# Designing a minibinder for a Clostridium immunity protein

The binder covers a largely hydrophobic stretch of strands, with neighbouring helices, loops and the N-terminal segment, on an Immunity protein 63 domain-containing protein from Clostridium. All structures and binding outcomes here are computed, not measured.

Target sequence: MVTLKNALKELSVKVDERVASNIKLFGTTEIDENIGELIYLISTKLADQFEYENKLDIPTCNCIFTDSNEVTFVLDSNEDACYIRFCVYPIHKWTRNNLSKIKIMVNLLEELCRFYWNLEDEVQVSYKLLEIMKRVNQRLELEHFYDPDYIEHLYNLGYKSK

Starting binder, 64 residues: NSETFEITEEEYEEIREELKSYGMTQFGLRKLLKEKEKKLDKRAFKKFALAGLSIYIEYLFNKD

Modelled complex:
Amino acid sequence: MVTLKNALKELSVKVDERVASNIKLFGTTEIDENIGELIYLISTKLADQFEYENKLDIPTCNCIFTDSNEVTFVLDSNEDACYIRFCVYPIHKWTRNNLSKIKIMVNLLEELCRFYWNLEDEVQVSYKLLEIMKRVNQRLELEHFYDPDYIEHLYNLGYKSK
Amino acid sequence: NSETFEITEEEYEEIREELKSYGMTQFGLRKLLKEKEKKLDKRAFKKFALAGLSIYIEYLFNKD
Repeated sequence: MVTLKNALKELSVKVDERVASNIKLFGTTEIDENIGELIYLISTKLADQFEYENKLDIPTCNCIFTDSNEVTFVLDSNEDACYIRFCVYPIHKWTRNNLSKIKIMVNLLEELCRFYWNLEDEVQVSYKLLEIMKRVNQRLELEHFYDPDYIEHLYNLGYKSK
Repeated sequence: NSETFEITEEEYEEIREELKSYGMTQFGLRKLLKEKEKKLDKRAFKKFALAGLSIYIEYLFNKD
């Protein structure tokens, strides 16, 4: 018999006010201050992109930050659909593996891009991420966010996909 | 607010196999759950969704 426990805490991490109703943060413990700063930064970039696109009917994404596989998650019980509007982030693995700030930022933003733009395709996700980041600095390129081998992988997928 | 669900090992493994067929990714999990939301009542869906999330998180922890 497997027991599924339904409990979460909303995290105290700040997001850009323009998207405060669209990005909700949950977890079992508070998030490291450095990661919290990256979350805030990502939220400002998403807010800028939503405004640029005049994106309407932006759904709420419930971001779930895991610190172990033994944690059961509780989403807001007011909405059954909240169980399908989520991004899951294994932050314990990021700190354990000493991921750089850039890698953490990419991990955060890629899943949000997949969610808000309904993207499955790796090429589409990476170029949406770049599009968002270029809004701040037009000089940014894929190599600022991805390793050369992964960029080559994306080019190969783009050449062969239909 | 804090709800607990009991699920058999057999049901849990069935959900894992379904998720595998949709893809062990957040996109695949969301797609599976969207389909189940249409078919299951609210309590059954919540149980299924928590199981699916648990399975995916277990996968993420054990990945690599």

Substitutions are always in the binder. Each variant is made from the running best, initially the starting design, and compared with it.

## 1. Ile7→Val, Glu9→Arg, Leu53→Asp

How does this variant bind compared with the running best?

Prediction: Far more weakly, with no reliable bound structure. Binder Ile7 originally lies against target Val2 and Leu4, Glu9 is peripheral, and Leu53 in helix 3 meets target Phe86. Burying a charge beside that ring is a likely cost, though no substitution is tested alone.

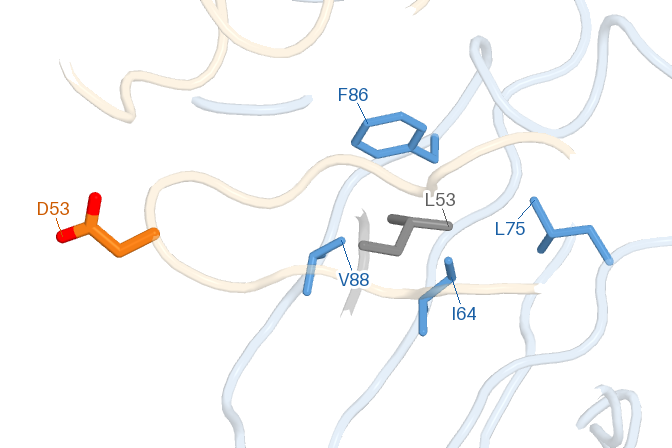
Leu53→Asp overlaid on the earlier pose, with the old side chain gray, the new orange, and target Ile64, Leu75, Phe86 and Val88 blue. In every panel, a dashed line is a polar contact in that particular model; only those that persist from model to model count as bonds in the text.

## 2. Glu58→Ile

Does Glu58→Ile do anything to binding at all?

Prediction: Yes, it weakens it greatly, leaving the binder's placement uncertain. This helix 3 glutamate only grazes target Asn69, so its contacts do not explain the loss.

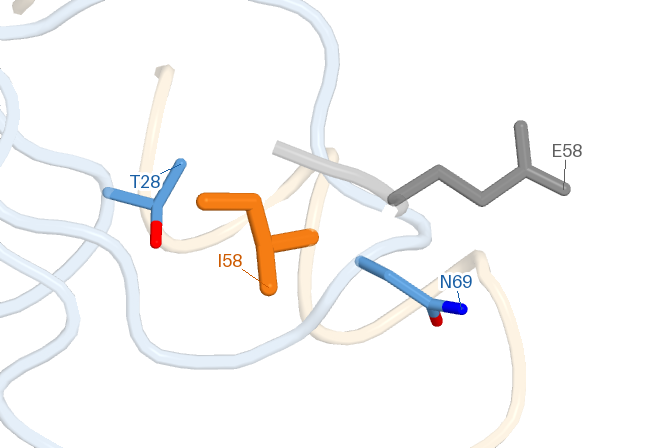
Glu58→Ile overlaid on the earlier pose, with target Thr28 and Asn69.

## 3. Phe5→Tyr, Ile7→Met, Lys42→Asn

Would one expect this variant to bind less well?

Prediction: No, comparable binding is expected. Binder loop positions 5 and 7 keep their backbone hydrogen bonds to target Leu4 and Val2, which plausibly depend little on the side chain. Position 7 loses its packing against target Val2, and position 42 most of its contact with target Asp80.

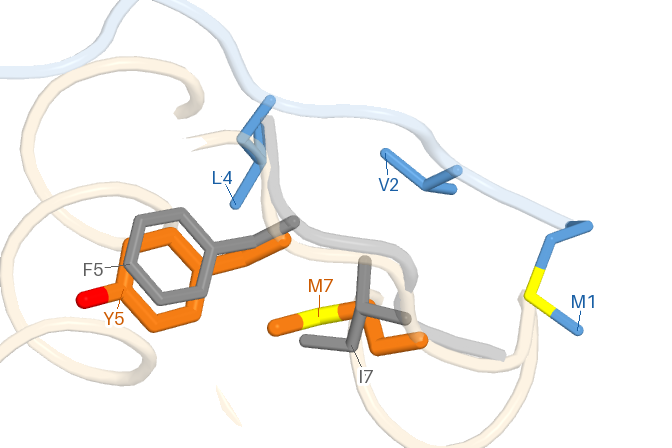
Ile7→Met and Phe5→Tyr with target Met1, Val2 and Leu4.

## 4. Ala51→Ser

Is Ala51→Ser harmful or helpful?

Prediction: Neither, apparently. Both small residues only brush target Leu4 from helix 3, and the contacts gained and lost elsewhere have no evident net effect.

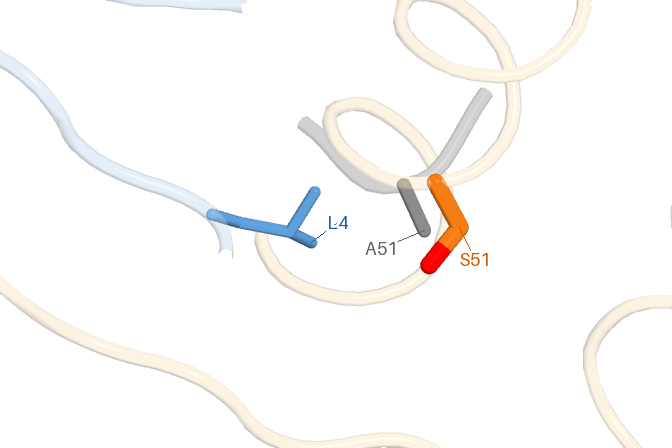
Ala51→Ser with target Leu4.

## 5. Phe45→Met

How does the Phe45→Met variant compare with the running best?

Prediction: It binds about as well. In helix 3, phenylalanine covers target Tyr83 and Ile84. Methionine keeps only Tyr83, which binder Leu50 stops touching. A flexible hydrophobic side chain seems an adequate replacement for the ring.

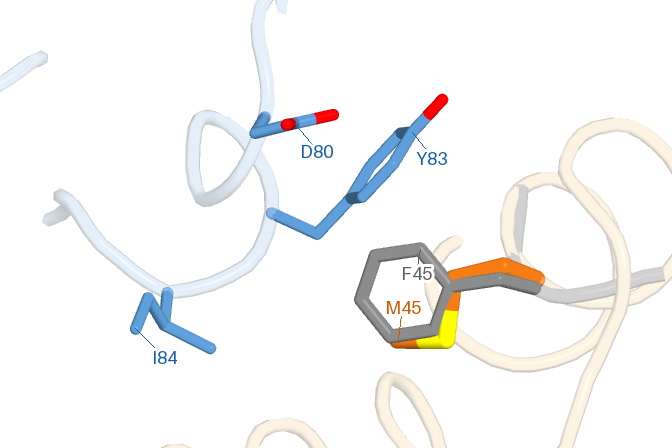
Phe45→Met with target Asp80, Tyr83 and Ile84.

## 6. Ile7→Met, Lys34→Ile, Lys63→Glu

Do these substitutions affect binding at all?

Prediction: Not really. Binder Met7 loses packing but keeps the backbone bond to target Val2, and Ile34 still meets target Ile84. Position 63 bonds to target Lys93 through its own backbone, which may be why charge reversal is tolerated.

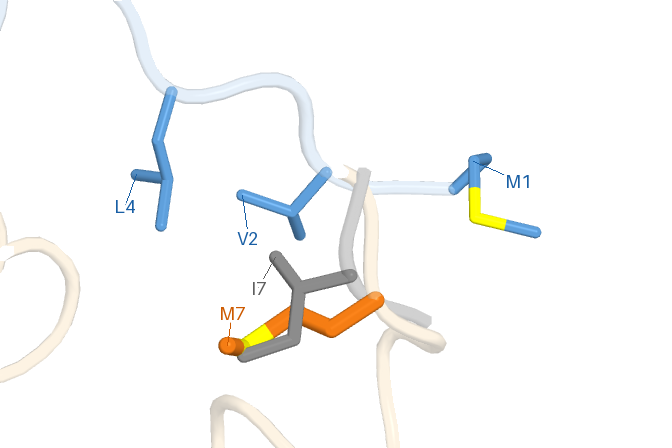
Ile7→Met with target Met1, Val2 and Leu4.

## 7. Phe5→Met, Lys42→Met, Ala51→Leu

Would one anticipate weaker binding from this variant?

Prediction: Yes, it is weaker, and no dependable complex emerges. Binder Phe5 originally pairs with the backbone of target Leu4, Ala51 skims that residue, and Lys42 meets target Asp80. Since an earlier variant tolerates losing that lysine's charge, crowding by Leu51 or loss of the ring seems likelier.

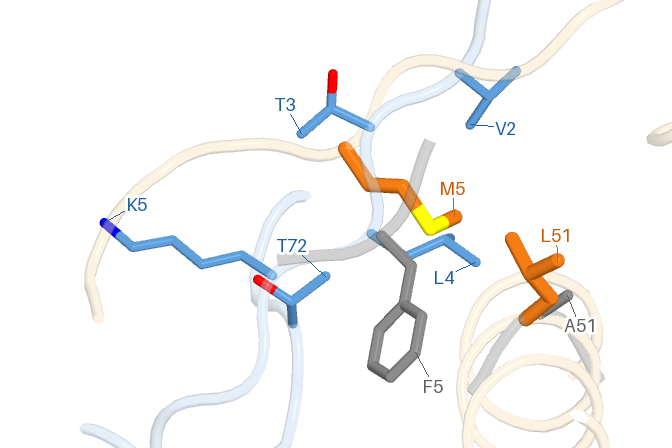
Phe5→Met and Ala51→Leu overlaid on the earlier pose, with target Val2, Leu4 and Thr72.

## 8. Glu3→Lys, Glu9→Met, Arg30→Glu

Is this combination harmful or helpful?

Prediction: Harmful, apparently, and the binding arrangement becomes uncertain. Binder Glu3 originally bonds to target Asn6 through the backbone, and Glu9 makes little contact. Arg30 in helix 2 stretches across target Ile84, Phe86 and Phe115, hydrogen-bonding to the Phe86 backbone. Glutamate is shorter and cannot donate that bond, making it a plausible but unproven cause.

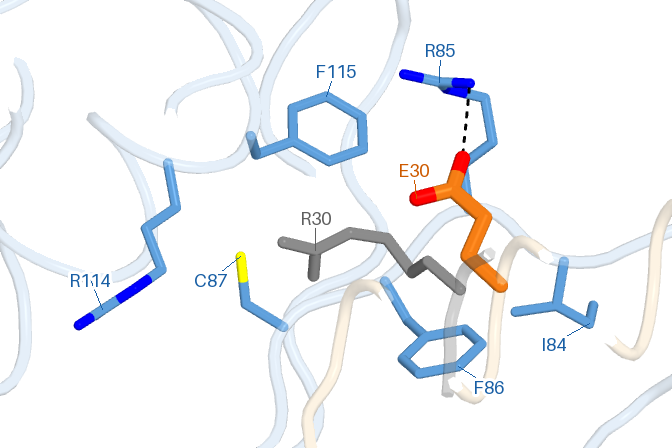
Arg30→Glu with target Ile84, Phe86, Arg114 and Phe115.

## 9. Phe61→Trp

How does the Phe61→Trp variant bind compared with the running best?

Prediction: More tightly. Near the end of helix 3, phenylalanine touches target Ser68, Asn69 and His92. Tryptophan keeps these and adds target Thr66, Asp67, Pro90 and Lys93. It hydrogen-bonds to Thr66 and the Ser68 backbone, and through its own backbone to Lys93. A larger ring with an NH donor appears to suit this partly polar site. The variant becomes the running best.

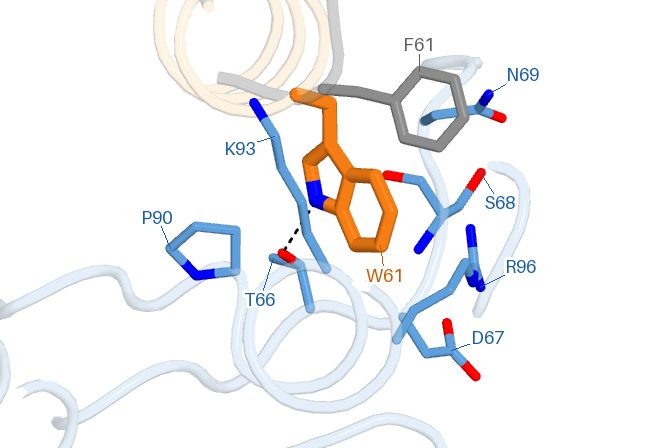
Phe61→Trp with target Thr66, Ser68, Pro90 and Lys93.

## 10. Ser2→Ile, Gln26→Asn, Tyr56→Leu

Do these substitutions do anything to binding?

Prediction: Yes, they strengthen it greatly. In helix 2, Asn26 keeps glutamine's contacts with target Cys87, Val88 and Glu111, including the bond to the Val88 backbone, and adds a hydrogen bond to Glu111. Leu56 in helix 3 settles against target Val88, whereas tyrosine has no consistent partner. Binder Ile2 only grazes the target.

The new bond and hydrophobic packing may explain the gain, though neither is isolated. It comes despite binder Trp61 losing its bonds to target Thr66 and Ser68, and Leu60 its bond to target Lys93. All three substitutions join Trp61 in the running best.

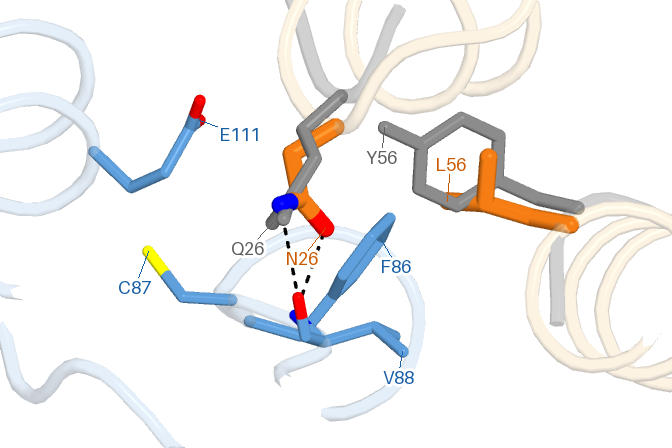
Gln26→Asn and Tyr56→Leu with target Phe86, Cys87, Val88 and Glu111.

## 11. Tyr12→Phe, Glu37→Pro, Asn62→Trp

Would one expect this variant to bind less well?

Prediction: Yes, far less well. Binder positions 12 and 37 lose their contacts with target Val2 and Ile84, respectively, while position 62 stays marginal. Proline may distort helix 2, outweighing any relief from removing a negative charge near target Asp80. Binder Lys42, Phe45 and Trp61 also lose contacts.

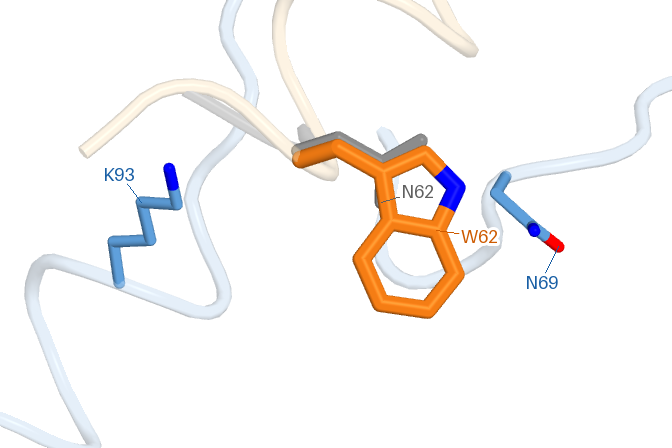
Asn62→Trp with target Asn69 and Lys93.

## 12. Phe27→Ser, Ser54→Gln, Trp61→Phe

Are these substitutions harmful or helpful?

Prediction: Very harmful, apparently. Binder Phe27 in helix 2 covers target Asn118, Leu119 and Glu120, a loop serine scarcely reaches. Position 54 trades target Val71 for Leu4, and position 61 loses target Pro90 and His92. Shrinking both aromatic residues probably contributes.

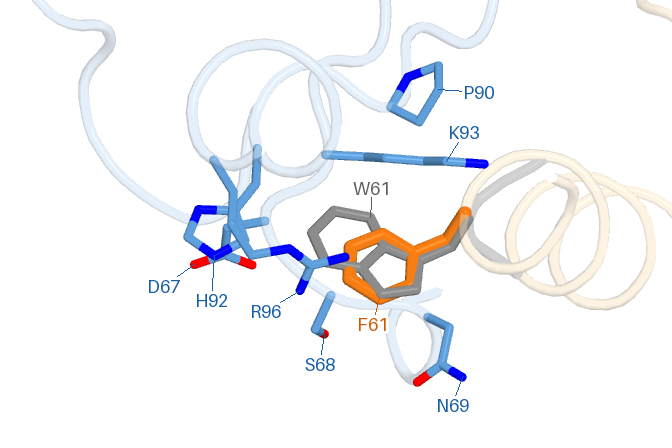
Trp61→Phe with target Ser68, Pro90, His92 and Lys93.

## 13. Lys34→Arg

How does the Lys34→Arg variant compare with the running best?

Prediction: It binds much the same. Both residues rest on target Ile84 from helix 2. Isoleucine does too in variant 6, suggesting that this contact relies on hydrocarbon more than charge.

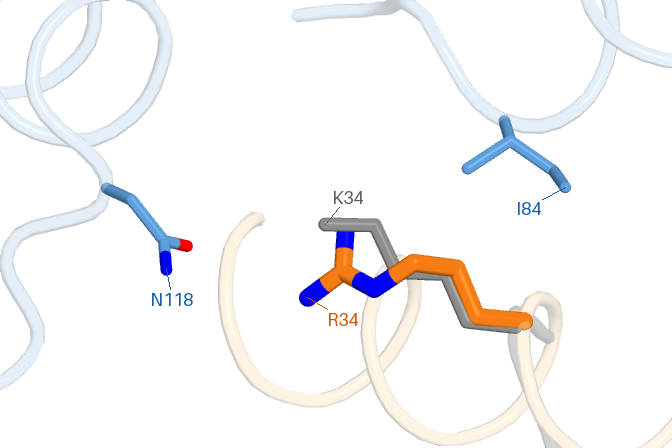
Lys34→Arg with target Ile84 and Asn118.

## 14. Leu33→His

Does Leu33→His affect binding at all?

Prediction: Yes, it weakens it sharply, with no convincing bound arrangement. Leucine in helix 2 sits against target Phe86. Histidine's polar ring probably fits poorly in this hydrophobic spot.

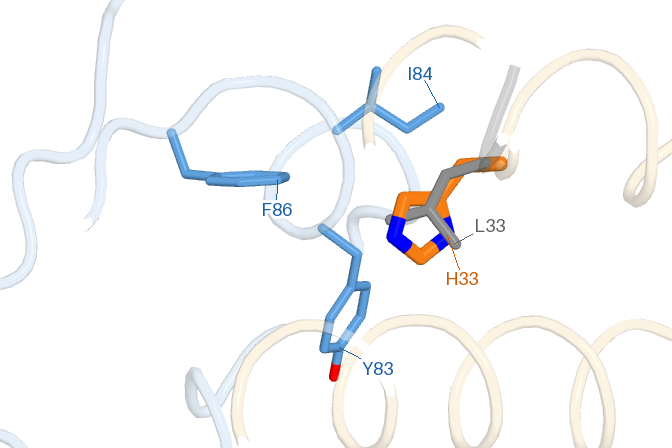
Leu33→His overlaid on the earlier pose, with target Tyr83, Ile84 and Phe86.

## 15. Leu33→Ser, Phe45→Ser, Lys47→Asn

Would one anticipate weaker binding here?

Prediction: Yes, much weaker, and the binder cannot be reliably placed. Binder Leu33 normally covers target Phe86, Phe45 meets target Asp80 and Ile84, and Lys47 is peripheral. The small, polar serines presumably strip away hydrophobic packing.

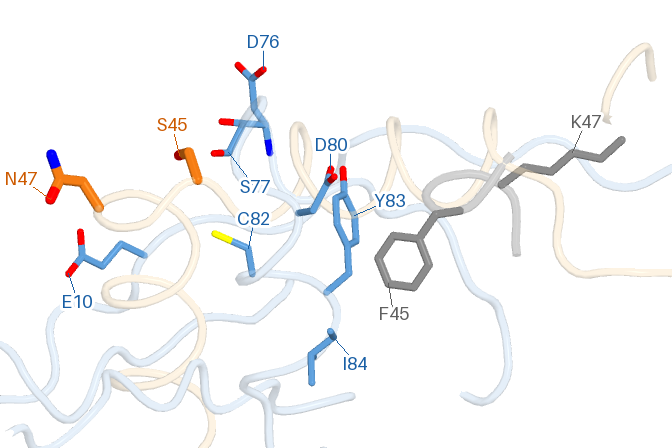
Phe45→Ser and Lys47→Asn overlaid on the earlier pose, with target Asp80, Tyr83 and Ile84.

## 16. Ile57→Phe

Is Ile57→Phe harmful or helpful?

Prediction: Harmful, apparently. Isoleucine in helix 3 nestles among target Thr66, Val71, Phe73 and Val88. Phenylalanine exchanges Val71 for target Ser68, while binder Phe45 loses target Asp80. The site seems to care about shape as well as hydrophobicity.

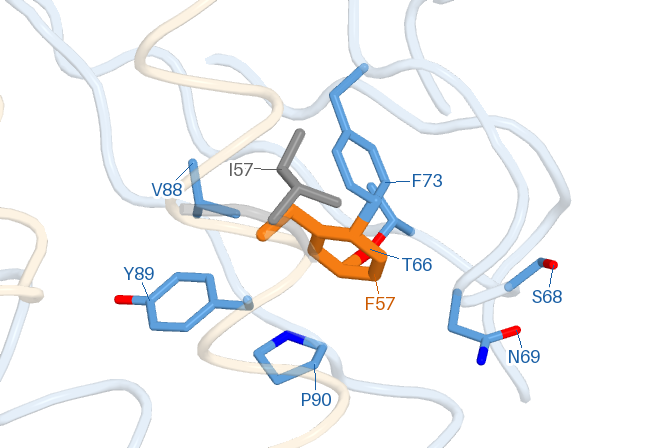
Ile57→Phe with target Thr66, Ser68, Phe73 and Val88.

## 17. Ala51→Pro

How does the Ala51→Pro variant bind compared with the running best?

Prediction: Far more weakly, without a trustworthy complex. Alanine hardly contacts target Leu4 and serine is tolerated, so proline probably acts by disrupting helix 3.

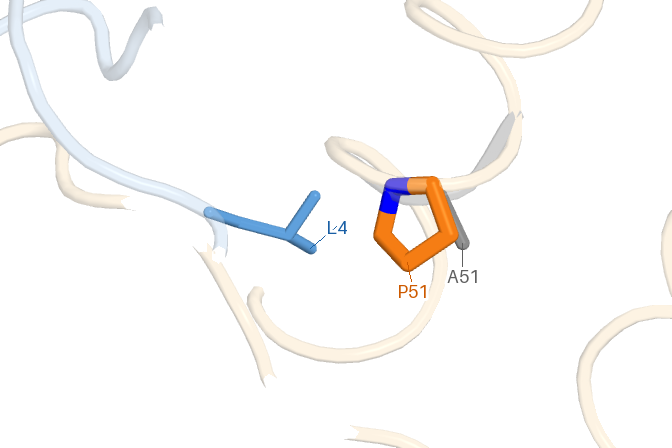
Ala51→Pro overlaid on the earlier pose, with target Leu4.

## 18. Thr4→Leu, Glu9→Gln, Leu50→Ala

Do these substitutions change binding at all?

Prediction: Not really. Binder Ala50 keeps target Leu4 and Val74 but gives up Phe73 and Tyr83, while binder Gln9 remains peripheral. New contacts may compensate: the introduced leucine reaches target Lys5, binder Phe5 meets target Val74, and binder Asn62 bonds to target Asn69.

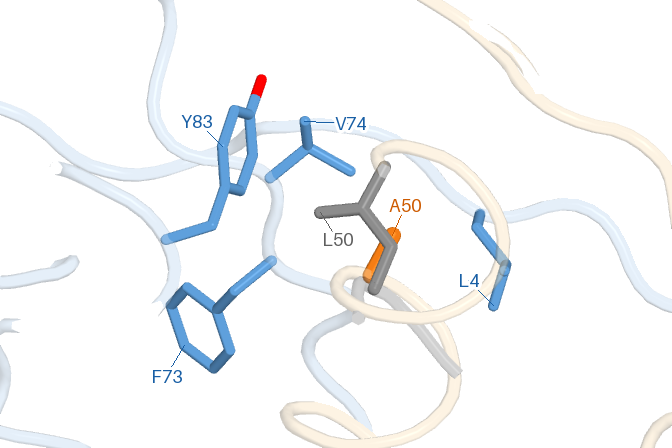
Leu50→Ala with target Leu4, Phe73, Val74 and Tyr83.

## 19. Ile2→Met, Leu50→Phe, Ile57→Val

Would one expect this variant to bind less well?

Prediction: Yes, far less well. Binder position 50 loses all its regular partners, Val57 retains only target Thr66, and position 2 loses its glancing contact. Added bulk at 50 and reduced bulk at 57 may together unseat helix 3.

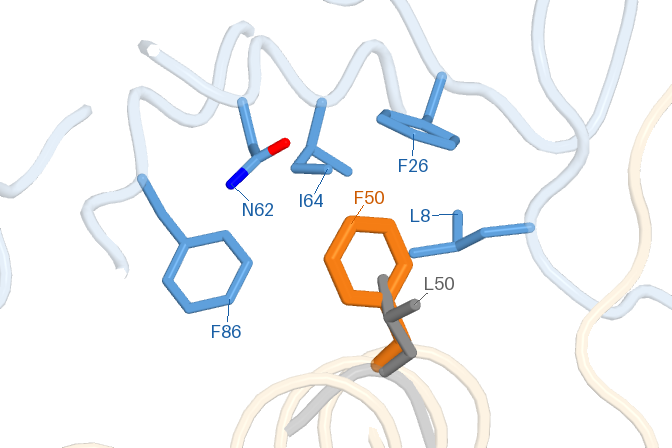
Leu50→Phe with the old binder overlaid on the new pose, showing target Leu8, Phe26, Ile64 and Phe86.

## What does this target want from a binder?

The best design is variant 10, which carries Ser2→Ile, Gln26→Asn, Tyr56→Leu and Phe61→Trp and is predicted to bind far better than the start.

Final sequence: NIETFEITEEEYEEIREELKSYGMTNFGLRKLLKEKEKKLDKRAFKKFALAGLSILIEYLWNKD

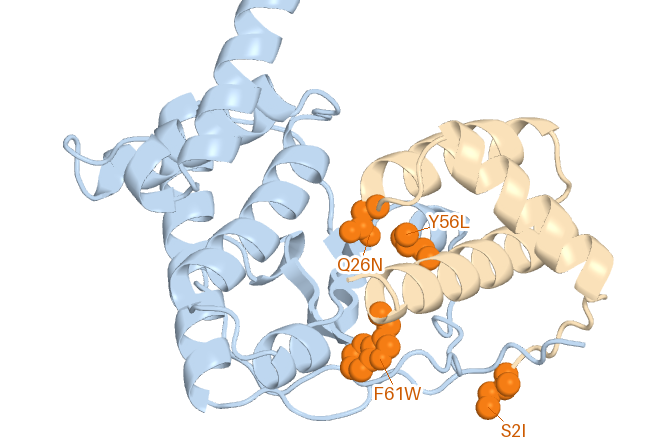
The final complex, target pale blue and binder pale orange, with side chains that differ from the start as orange spheres.

The predictions favor a hydrophobic centre: binder Leu29, Leu33 and Leu53 around target Phe86, and Leu56, Ile57 and Leu60 over target Val88. At position 57 they prefer isoleucine to phenylalanine, while at 61 they prefer tryptophan, the only gain traced to a single substitution.

Around this centre, the favored binder has Asn26 bonding to target Val88 and Glu111, Phe27 against the loop around target Leu119, and Arg30 bonding to the target Phe86 backbone, although the evidence for these comes from combined substitutions. Binder position 34 accepts arginine or isoleucine, position 45 accepts methionine, and the backbone contacts at 5, 7 and 63 allow some variation.

The predictions disfavor polar or charged replacements for the leucines around target Phe86, and prolines within the interface helices. They also favor keeping binder Glu58, a reminder that a residue with little target contact is not necessarily free to change.